The target is a nucleotidyltransferase family protein from unclassified Sulfuricurvum.

Target sequence: MTKSLILNFLQQNKEMIKTKYQVKQIGLFGSYVKGLETDESDIDILVDMPSSFDNYYDLKEFLESSLQKRVDLGLIGTVREHLKEKILSEVEYVR

Starting antibody Fv, numbered sequentially along each chain: VH: QVQLVESGGVVVQPGGSLRLSCAASGFDFDLYGLHWVRQAPGKGLEWVSLITLPADLIHYSDSVKGRFTISRDNSKNSLYLQMNSLRTEDTALYYCAKESRFFTIGPGFDAWGQGTLVTVSS VL: QSVLTQPPSASGTPGQRVTISCSGSSANSGRSDFNWYQHLPGTAPKLLIYSNSRRPSGVPDRFSGSKSGTSASLAISGLQSEDEADYYCAAMGRRAPTVFGGGTKLTVL

Predicted structure:
């Protein structure tokens, strides 16, 4: 599992993810973006999506079953602006 | 030295209302999901409600949906639970709990308070 | 009853190994991650195991967790009297971010 494989997967499924789960933005962060991943590393994904636990659960399950690895799915929502910029500097969004 | 301290538990009558508070310290409060979990006398732990960042994700157990409202005030590092239309089965020790990783849900609660007792009886 | 089923009690003698089971359903496609909590009477619950088998800092290595399919197991080796507590498994459910098992009261004889 590599950064490029994860980003290609997210890109290929971008429109379905946005439509089905009402996701505004999705990106990869953490160890895979930094090149520090190990075989034990979880895939860290950030999403901007409306408040819906059902959609959060279903998206997490879709990502984990598709990628065959544990996914830490983070919600970035409407956070304080300076926290968003700090986090955004480390995130690689799909186009 | 992460700390969570609940308060506001008292004896109330059925149909009454009560607001619980949870004061937090020792961590960056607004980065973490926060939960209420309760334990009725002689029973196990039951998840009650979740709030992540302000209004990003709010969710309730079916047993309290429509009656309880979770909220947070990041300027005061405080979590709240407004409980309306209380029933005898809401009698429990109420804990607040913190997600172990910021932005995410599910890796477990690495900090809990000692709980505040709510008794609903005539 | 809860989605996660635990035996209501378990017992052992000091120095022995005790295992507590937690049976889930296939609702999470067999990919659910299990957490374990220790609850000593009169104290706050404590996270013992997360992500099936990982220990938080400060949890002794005599506590271990494992998962097989939709079931999880907590093992306590070198049993000590202070291990007498309630133990809960937990996992994300479809309707709740955390579903607790019914709990297991461990008695140290």
């Amino acid at each position: 599992m590599t950064k490029s494989l994860i980003l290609n997967f997210l890109q290929q499924n971008k429109e379905m993810i946005k439509t089905k789960y009402q996701v505004k933005q999705i990106g990869l962060f953490g160890s895979y973006v930094k090149g520090l991943e190990t075989d034990e590393s979880d895939i860290d994904i950030l999403v901007d999506m409306p408040s819906s636990f059902d959609n959060y659960y279903d998206l997490k399950e879709f990502l984990e079953s598709s990628l065959q690895k544990r996914v830490d799915l983070g919600l970035i929502g409407t956070v304080r602006e300076h926290l968003k910029e700090k986090i955004l500097s480390e995130v690689e969004y799909v186009r | 030295q992460v700390q969570l301290v609940e308060s506001g538990g008292v004896v109330v009558q059925p149909g009454g209302s009560l607001r619980l508070s949870c004061a937090a310290s020792g961590f960056d409060f607004d980065l973490y999901g926060l939960h209420w979990v309760r334990q009725a006398p002689g029973k196990g732990l039951e998840w009650v409600s979740l709030i992540t960042l302000p209004a990003d994700l709010i969710h309730y157990s079916d047993s309290v949906k429509g009656r309880f409202t979770i909220s947070r005030d990041n300027s005061k590092n405080s979590l709240y639970l407004q409980m309306n239309s209380l029933r005898t089965e809401d009698t429990a020790l109420y804990y607040c709990a913190k997600e172990s990783r910021f932005f995410t849900i599910g890796p477990g609660f690495d900090a809990w308070g000692q709980g505040t007792l709510v008794t609903v009886s005539s | 009853q809860s989605v996660l089923t635990q035996p209501p009690s378990a017992s052992g003698t000091p120095g022995q190994r005790v295992t507590i089971s937690c049976s889930g359903s296939s609702a999470n496609s067999g990919r659910s991650d299990f957490n374990w909590y220790q609850h000593l009477p009169g104290t706050a619950p404590k996270l013992l195991i997360y992500s099936n088998s990982r220990r938080p800092s400060g949890v002794p290595d005599r506590f271990s967790g494992s998962k097989s399919g939709t079931s999880a197991s907590l093992a306590i080796s070198g049993l000590q009297s202070e291990d007498e507590a309630d133990y809960y498994c937990a996992a994300m459910g479809r309707r709740a971010p955390t579903v607790f098992g019914g709990g297991t009261k461990l008695t140290v004889l």

All structures and binding effects described here are computational predictions rather than measurements.

## Design 1: light 28 and 96

For target binding, light Asn28 to Lys with light Ala96 to Met is predicted to be detrimental. Light Lys28 grazes target Tyr57, as Asn did, and now also Glu61, but forms no salt bridge. Light Met96, like Ala, only brushes target Phe53. Elsewhere, the backbone hydrogen bond to target Ser51 passes from heavy Ile58 to heavy Ala55. These small differences do not clearly explain the decline, and the starting design remains the template.

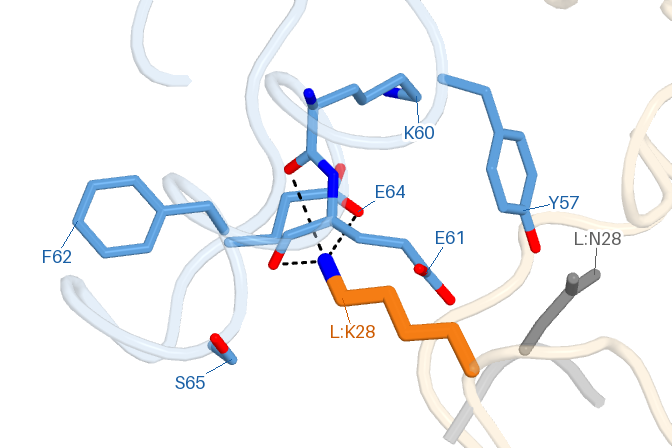
Light Asn28 to Lys near target Tyr57 and Glu61, with the old side chain in gray, the new one in orange and target residues in blue. Only one of the repeated predictions is pictured each time, with dashes for its possible hydrogen bonds; a bond that most other predictions lack is treated as absent in the text.

## Design 2: heavy 28 and 30

After heavy Asp28 to Thr and heavy Asp30 to Glu, the predicted affinity is lower. Heavy Glu30 keeps the salt bridge with target Arg80 and reaches Leu83 as well. Heavy Thr28 loses the faint contact that Asp made with Arg80, and heavy Ile58 loses its hydrogen bond to target Ser51. Removing a negative charge near the arginine may contribute. Neither mutation is kept.

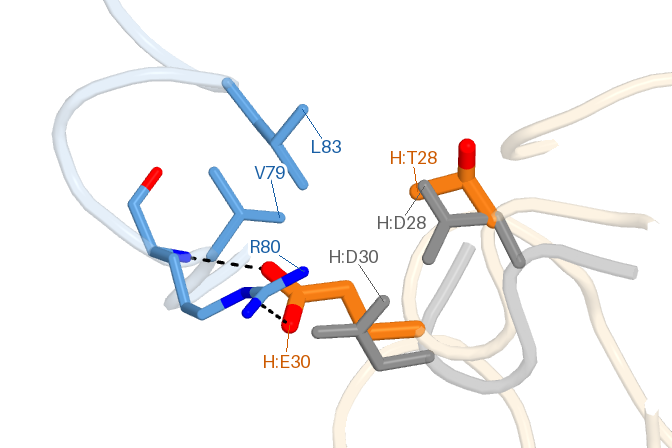
Heavy Asp28 to Thr and Asp30 to Glu beside target Arg80 and Leu83.

## Design 3: heavy 57 and light 28

The variant carrying heavy Leu57 to Tyr and light Asn28 to Leu is modelled to bind about as tightly as the template. In CDR-H2, heavy Leu57 lies against target Ser51, Ser52, Phe53 and Leu75. Tyr gives up the packing on Phe53 but hydrogen bonds to the backbone of Ser52 and Phe53, possibly an even trade. Light Leu28 makes no lasting contact. The template is unchanged.

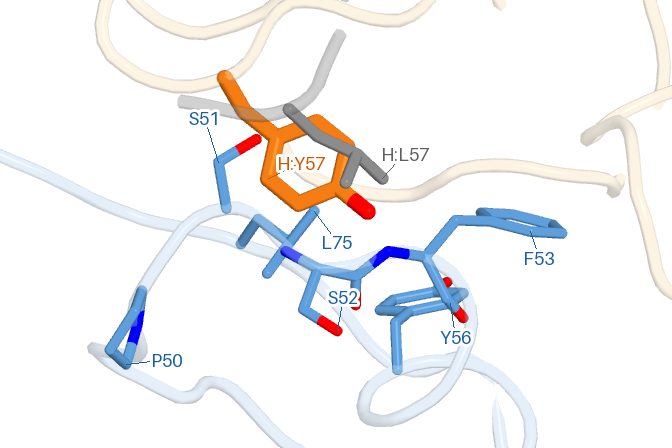
Heavy Leu57 to Tyr among target Ser51, Ser52, Phe53 and Leu75.

## Design 4: heavy 58 and light 97

The predictions mark heavy Ile58 to Val with light Pro97 to Lys as a clear loser, by a large margin. The backbone hydrogen bond from heavy 58 to target Ser51 disappears, as does the packing of light 97 on target Phe53. The pose shifts, and heavy Leu57 leaves target Ser52 and Leu75. A flexible, charged lysine is plausibly a poor substitute for proline against an aromatic ring, although either mutation could be responsible. Both are discarded.

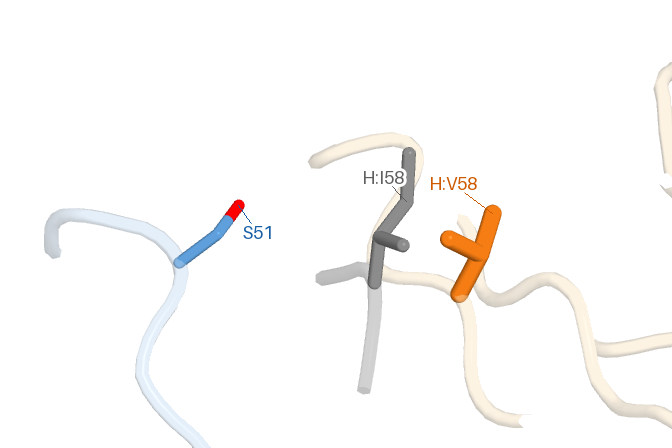
Heavy Ile58 to Val beside target Ser51.

## Design 5: heavy 57

If the binder takes on heavy Leu57 to Phe, its engagement with the target is expected to be enhanced. Phe retains the contacts with target Ser51, Ser52, Phe53 and Leu75 and extends to Pro50 and Tyr56. Heavy Ile105 also settles against target Leu75. The ring probably fills this partly aromatic surface better than Leu, without a hydroxyl to accommodate as in Tyr. This design becomes the template.

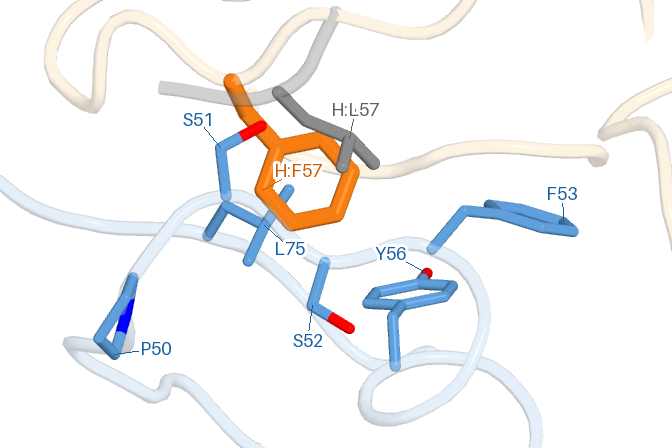
Heavy Leu57 to Phe among target Pro50, Ser51, Ser52, Phe53, Tyr56 and Leu75.

## Design 6: heavy 59

As far as computed binding goes, heavy His59 to Tyr is strongly detrimental. Tyr still rests on target Phe53 and adds Ser51, but the pose moves and heavy Phe57 loses target Ser52, Phe53 and Tyr56. The larger ring appears to crowd its neighbor off that surface, a cost that new contacts elsewhere do not repay. Heavy His59 stays.

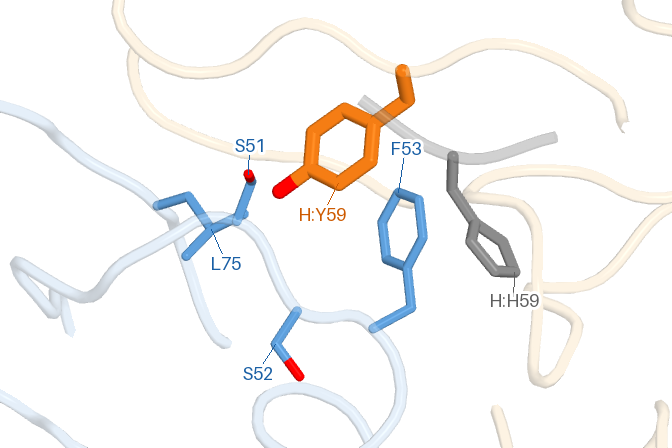
Heavy His59 to Tyr near target Ser51 and Phe53.

## Design 7: heavy 103

After heavy Phe103 to Pro, the predicted affinity is about the same. This CDR-H3 residue keeps its contacts with target Leu46 and Gly74 and exchanges Ile87 for Phe29 and Val79. Its main-chain hydrogen bond with target Leu75 survives. The site therefore seems to accept a nonaromatic, nonpolar residue while that bond holds. The mutation is not adopted.

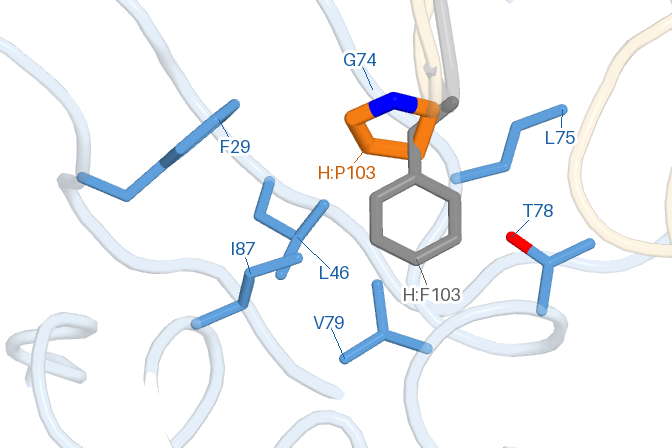
Heavy Phe103 to Pro among target Phe29, Leu46, Gly74, Leu75, Val79 and Ile87.

## Design 8: heavy 30 and 59

With heavy Asp30 to Glu and heavy His59 to Val, the complex is predicted to be about as tight as with the template. Heavy Glu30 again pairs with target Arg80 and touches Leu83, while heavy Val59 takes over the contact with target Phe53. The smaller Val apparently avoids the crowding proposed for Tyr. Tolerance of Glu here casts suspicion on heavy Asp28 to Thr in design 2, without isolating it. The template stands.

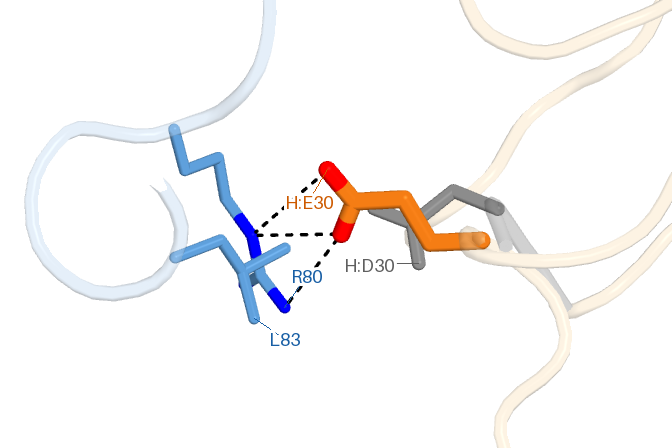
Heavy Asp30 to Glu beside target Arg80 and Leu83.

## Design 9: heavy 103 and light 31

Heavy Phe103 to Leu with light Arg31 to Asn is a predicted winner for binding the target. Heavy Leu103 holds target Leu46 and the main-chain bond with Leu75 but releases Gly74 and Ile87. Light Arg31 had contacted target Glu64 and hydrogen bonded to Gln68, whereas Asn only skims Glu61. Both sites thus lose contacts, so any benefit may be indirect: heavy Leu31 now meets target Lys86, and heavy Asp56 bonds to the backbone of target Thr78. Both mutations enter the template.

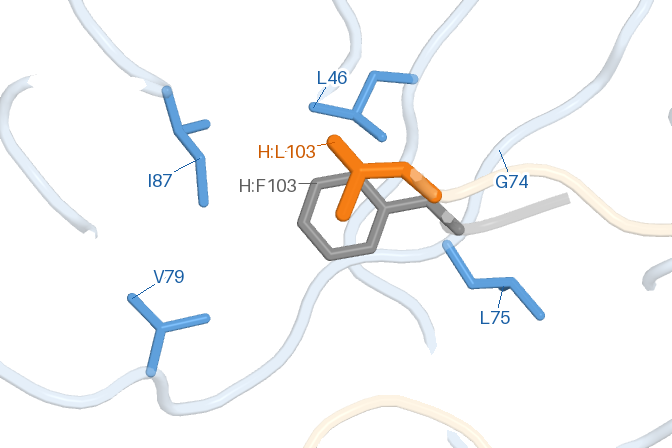
Heavy Phe103 to Leu near target Leu46, Gly74, Leu75 and Ile87.

## Design 10: heavy 52 and light 28

If the binder acquires heavy Thr52 to Pro and light Asn28 to Ser, its engagement will likely be severely impaired. The original residues touch target Leu75 and Tyr57, respectively, only faintly, and neither replacement keeps a stable contact. More tellingly, heavy Pro54 and Asp56 let go of target Thr78, and heavy Asp56 replaces heavy Ile58 in bonding to target Ser51. Proline may be distorting CDR-H2, though it is not tested alone. The pair is rejected.

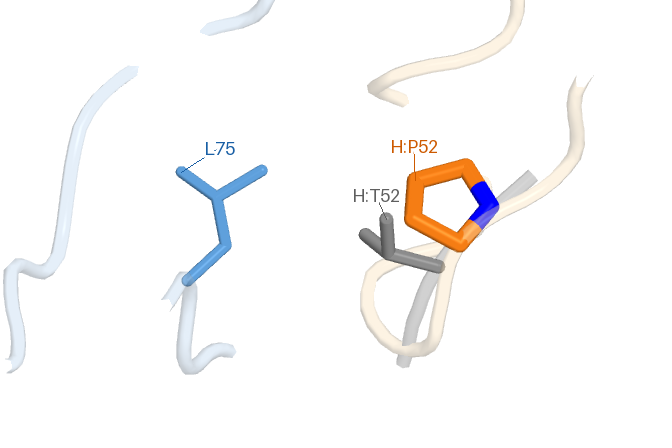
Heavy Thr52 to Pro beside target Leu75.

## Design 11: heavy 56 and 104

For target binding, heavy Asp56 to Glu with heavy Thr104 to Val is computed to be beneficial. Heavy Val104 stays on target Asp72 and Gly74 and gains Phe29. Heavy Glu56 loses the hydrogen bond to target Thr78 and the packing on Gly77, leaving only glancing contacts. Exchanging the threonine hydroxyl for a methyl beside an aromatic ring is a plausible source of the gain, but the two effects are not separated. Both mutations are carried forward.

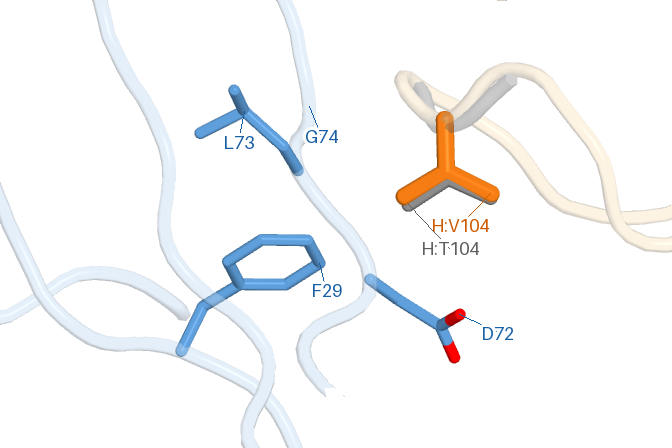
Heavy Thr104 to Val near target Phe29, Asp72 and Gly74.

## Design 12: heavy 57

After heavy Phe57 to Leu, the predicted affinity is much lower. Restoring the starting residue removes the contacts with target Pro50 and Tyr56, and heavy Ile58 again loses its bond to target Ser51. This single mutation mirrors design 5 and supports the value of the ring in a second background. Heavy Phe57 is retained.

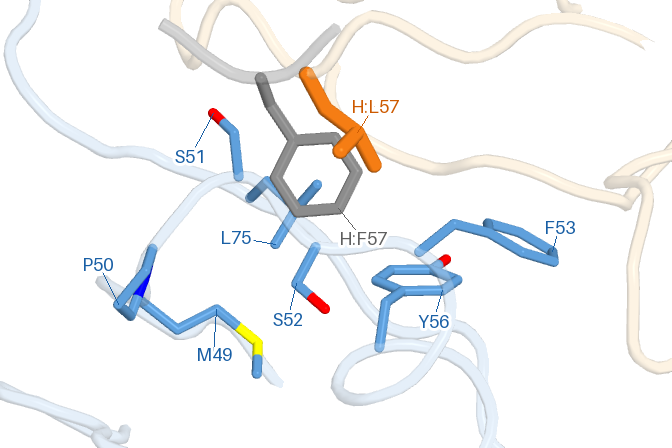
Heavy Phe57 to Leu near target Pro50, Phe53, Tyr56 and Leu75.

## Design 13: heavy 53 and light 93

The variant with heavy Leu53 to Gly and light Gly93 to Ile is expected to bind about as tightly as the template. Heavy 53 loses its packing on target Ile76, while light Ile93, like Gly, only grazes target Phe53 and Tyr57. Heavy Ile105 gains a backbone hydrogen bond to target Tyr56. The Ile76 contact seems dispensable, or its loss is offset. Neither mutation is taken up.

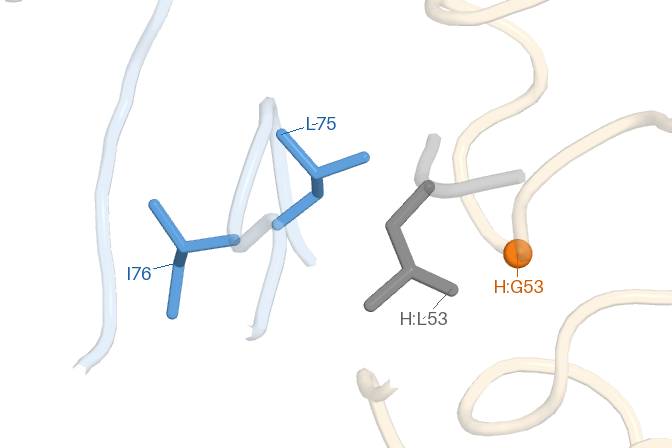
Heavy Leu53 to Gly beside target Leu75 and Ile76.

## Design 14: heavy 53 and 54

The predictions make heavy Leu53 to Gly with heavy Pro54 to Gly a loser for binding. Target Ile76 is again released, and the close fit of heavy Pro54 on target Gly77 and Thr78 fades to a faint touch. Given design 13, losing the proline is the likelier cause, perhaps because consecutive glycines leave the loop too flexible. The template remains as it is.

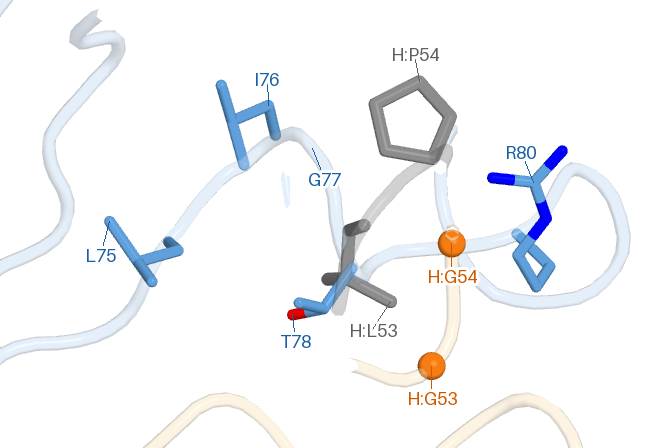
Heavy Leu53 to Gly and Pro54 to Gly near target Ile76, Gly77 and Thr78.

## Design 15: heavy 102 and light 51

If the binder takes on heavy Phe102 to Leu and light Ser51 to Phe, its engagement is predicted to be impaired. Heavy 102 loses its contact with target Glu90. Light 51, formerly just in reach of target Asp42, now lies against Arg70, and heavy Arg101 switches a salt bridge from target Asp44 to Asp42. Either the lost packing or disturbance of this charged patch could account for the result. Neither mutation is kept.

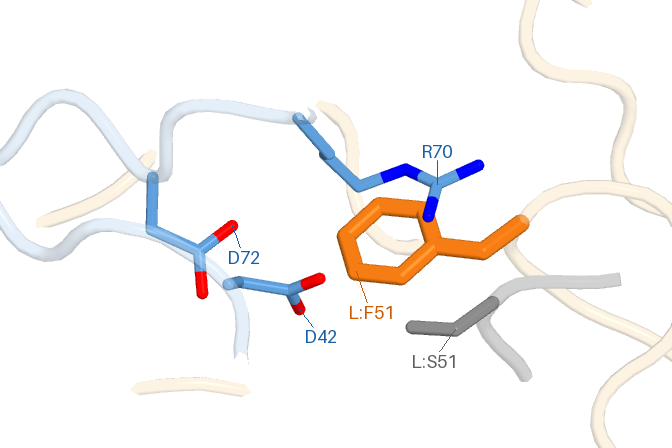
Light Ser51 to Phe near target Asp42, Arg70 and Asp72.

## Final design and target preferences

The best overall is design 11, which has a confidently modelled interface and is predicted to bind far better than the starting design. It carries heavy Asp56 to Glu, Leu57 to Phe, Phe103 to Leu and Thr104 to Val, together with light Arg31 to Asn.

Final sequence: VH: QVQLVESGGVVVQPGGSLRLSCAASGFDFDLYGLHWVRQAPGKGLEWVSLITLPAEFIHYSDSVKGRFTISRDNSKNSLYLQMNSLRTEDTALYYCAKESRFLVIGPGFDAWGQGTLVTVSS VL: QSVLTQPPSASGTPGQRVTISCSGSSANSGNSDFNWYQHLPGTAPKLLIYSNSRRPSGVPDRFSGSKSGTSASLAISGLQSEDEADYYCAAMGRRAPTVFGGGTKLTVL

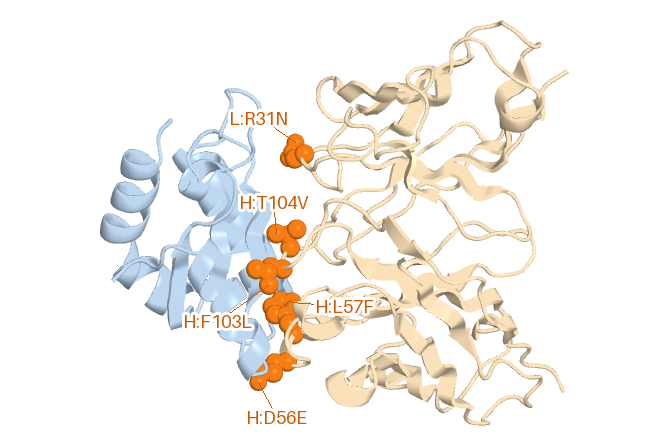
The final complex, with the target in pale blue, the binder in pale orange and side chains that differ from the start as orange spheres.

The predictions most clearly favor Phe at heavy 57, spanning the target surface formed by Pro50 to Phe53, Tyr56 and Leu75. Target Phe53 is further covered by light Met92, light Pro97 and a modestly sized residue at heavy 59, either His or Val. CDR-H3 appears to suit nonpolar side chains: Leu at heavy 103 against target Leu46, Val at heavy 104 against target Phe29, and Ile at heavy 105 against target Tyr56 and Leu75. Backbone hydrogen bonds from heavy 103 to target Leu75 and from heavy 58 to target Ser51 accompany this packing.

Complementary charges complete the modelled interface. An acid at heavy 30 pairs with target Arg80, heavy Arg101 with target Asp44 and Asp72, light Asp33 with target Arg70, and light Arg94 with target Asp58. The last three binder positions are not varied here.

The predictions disfavor Leu at heavy 57 and Tyr at heavy 59. On the weaker evidence of paired mutations, they also argue against Pro at heavy 52, Gly at heavy 54, Lys at light 97, and bulk at light 51 beside the target's charged patch.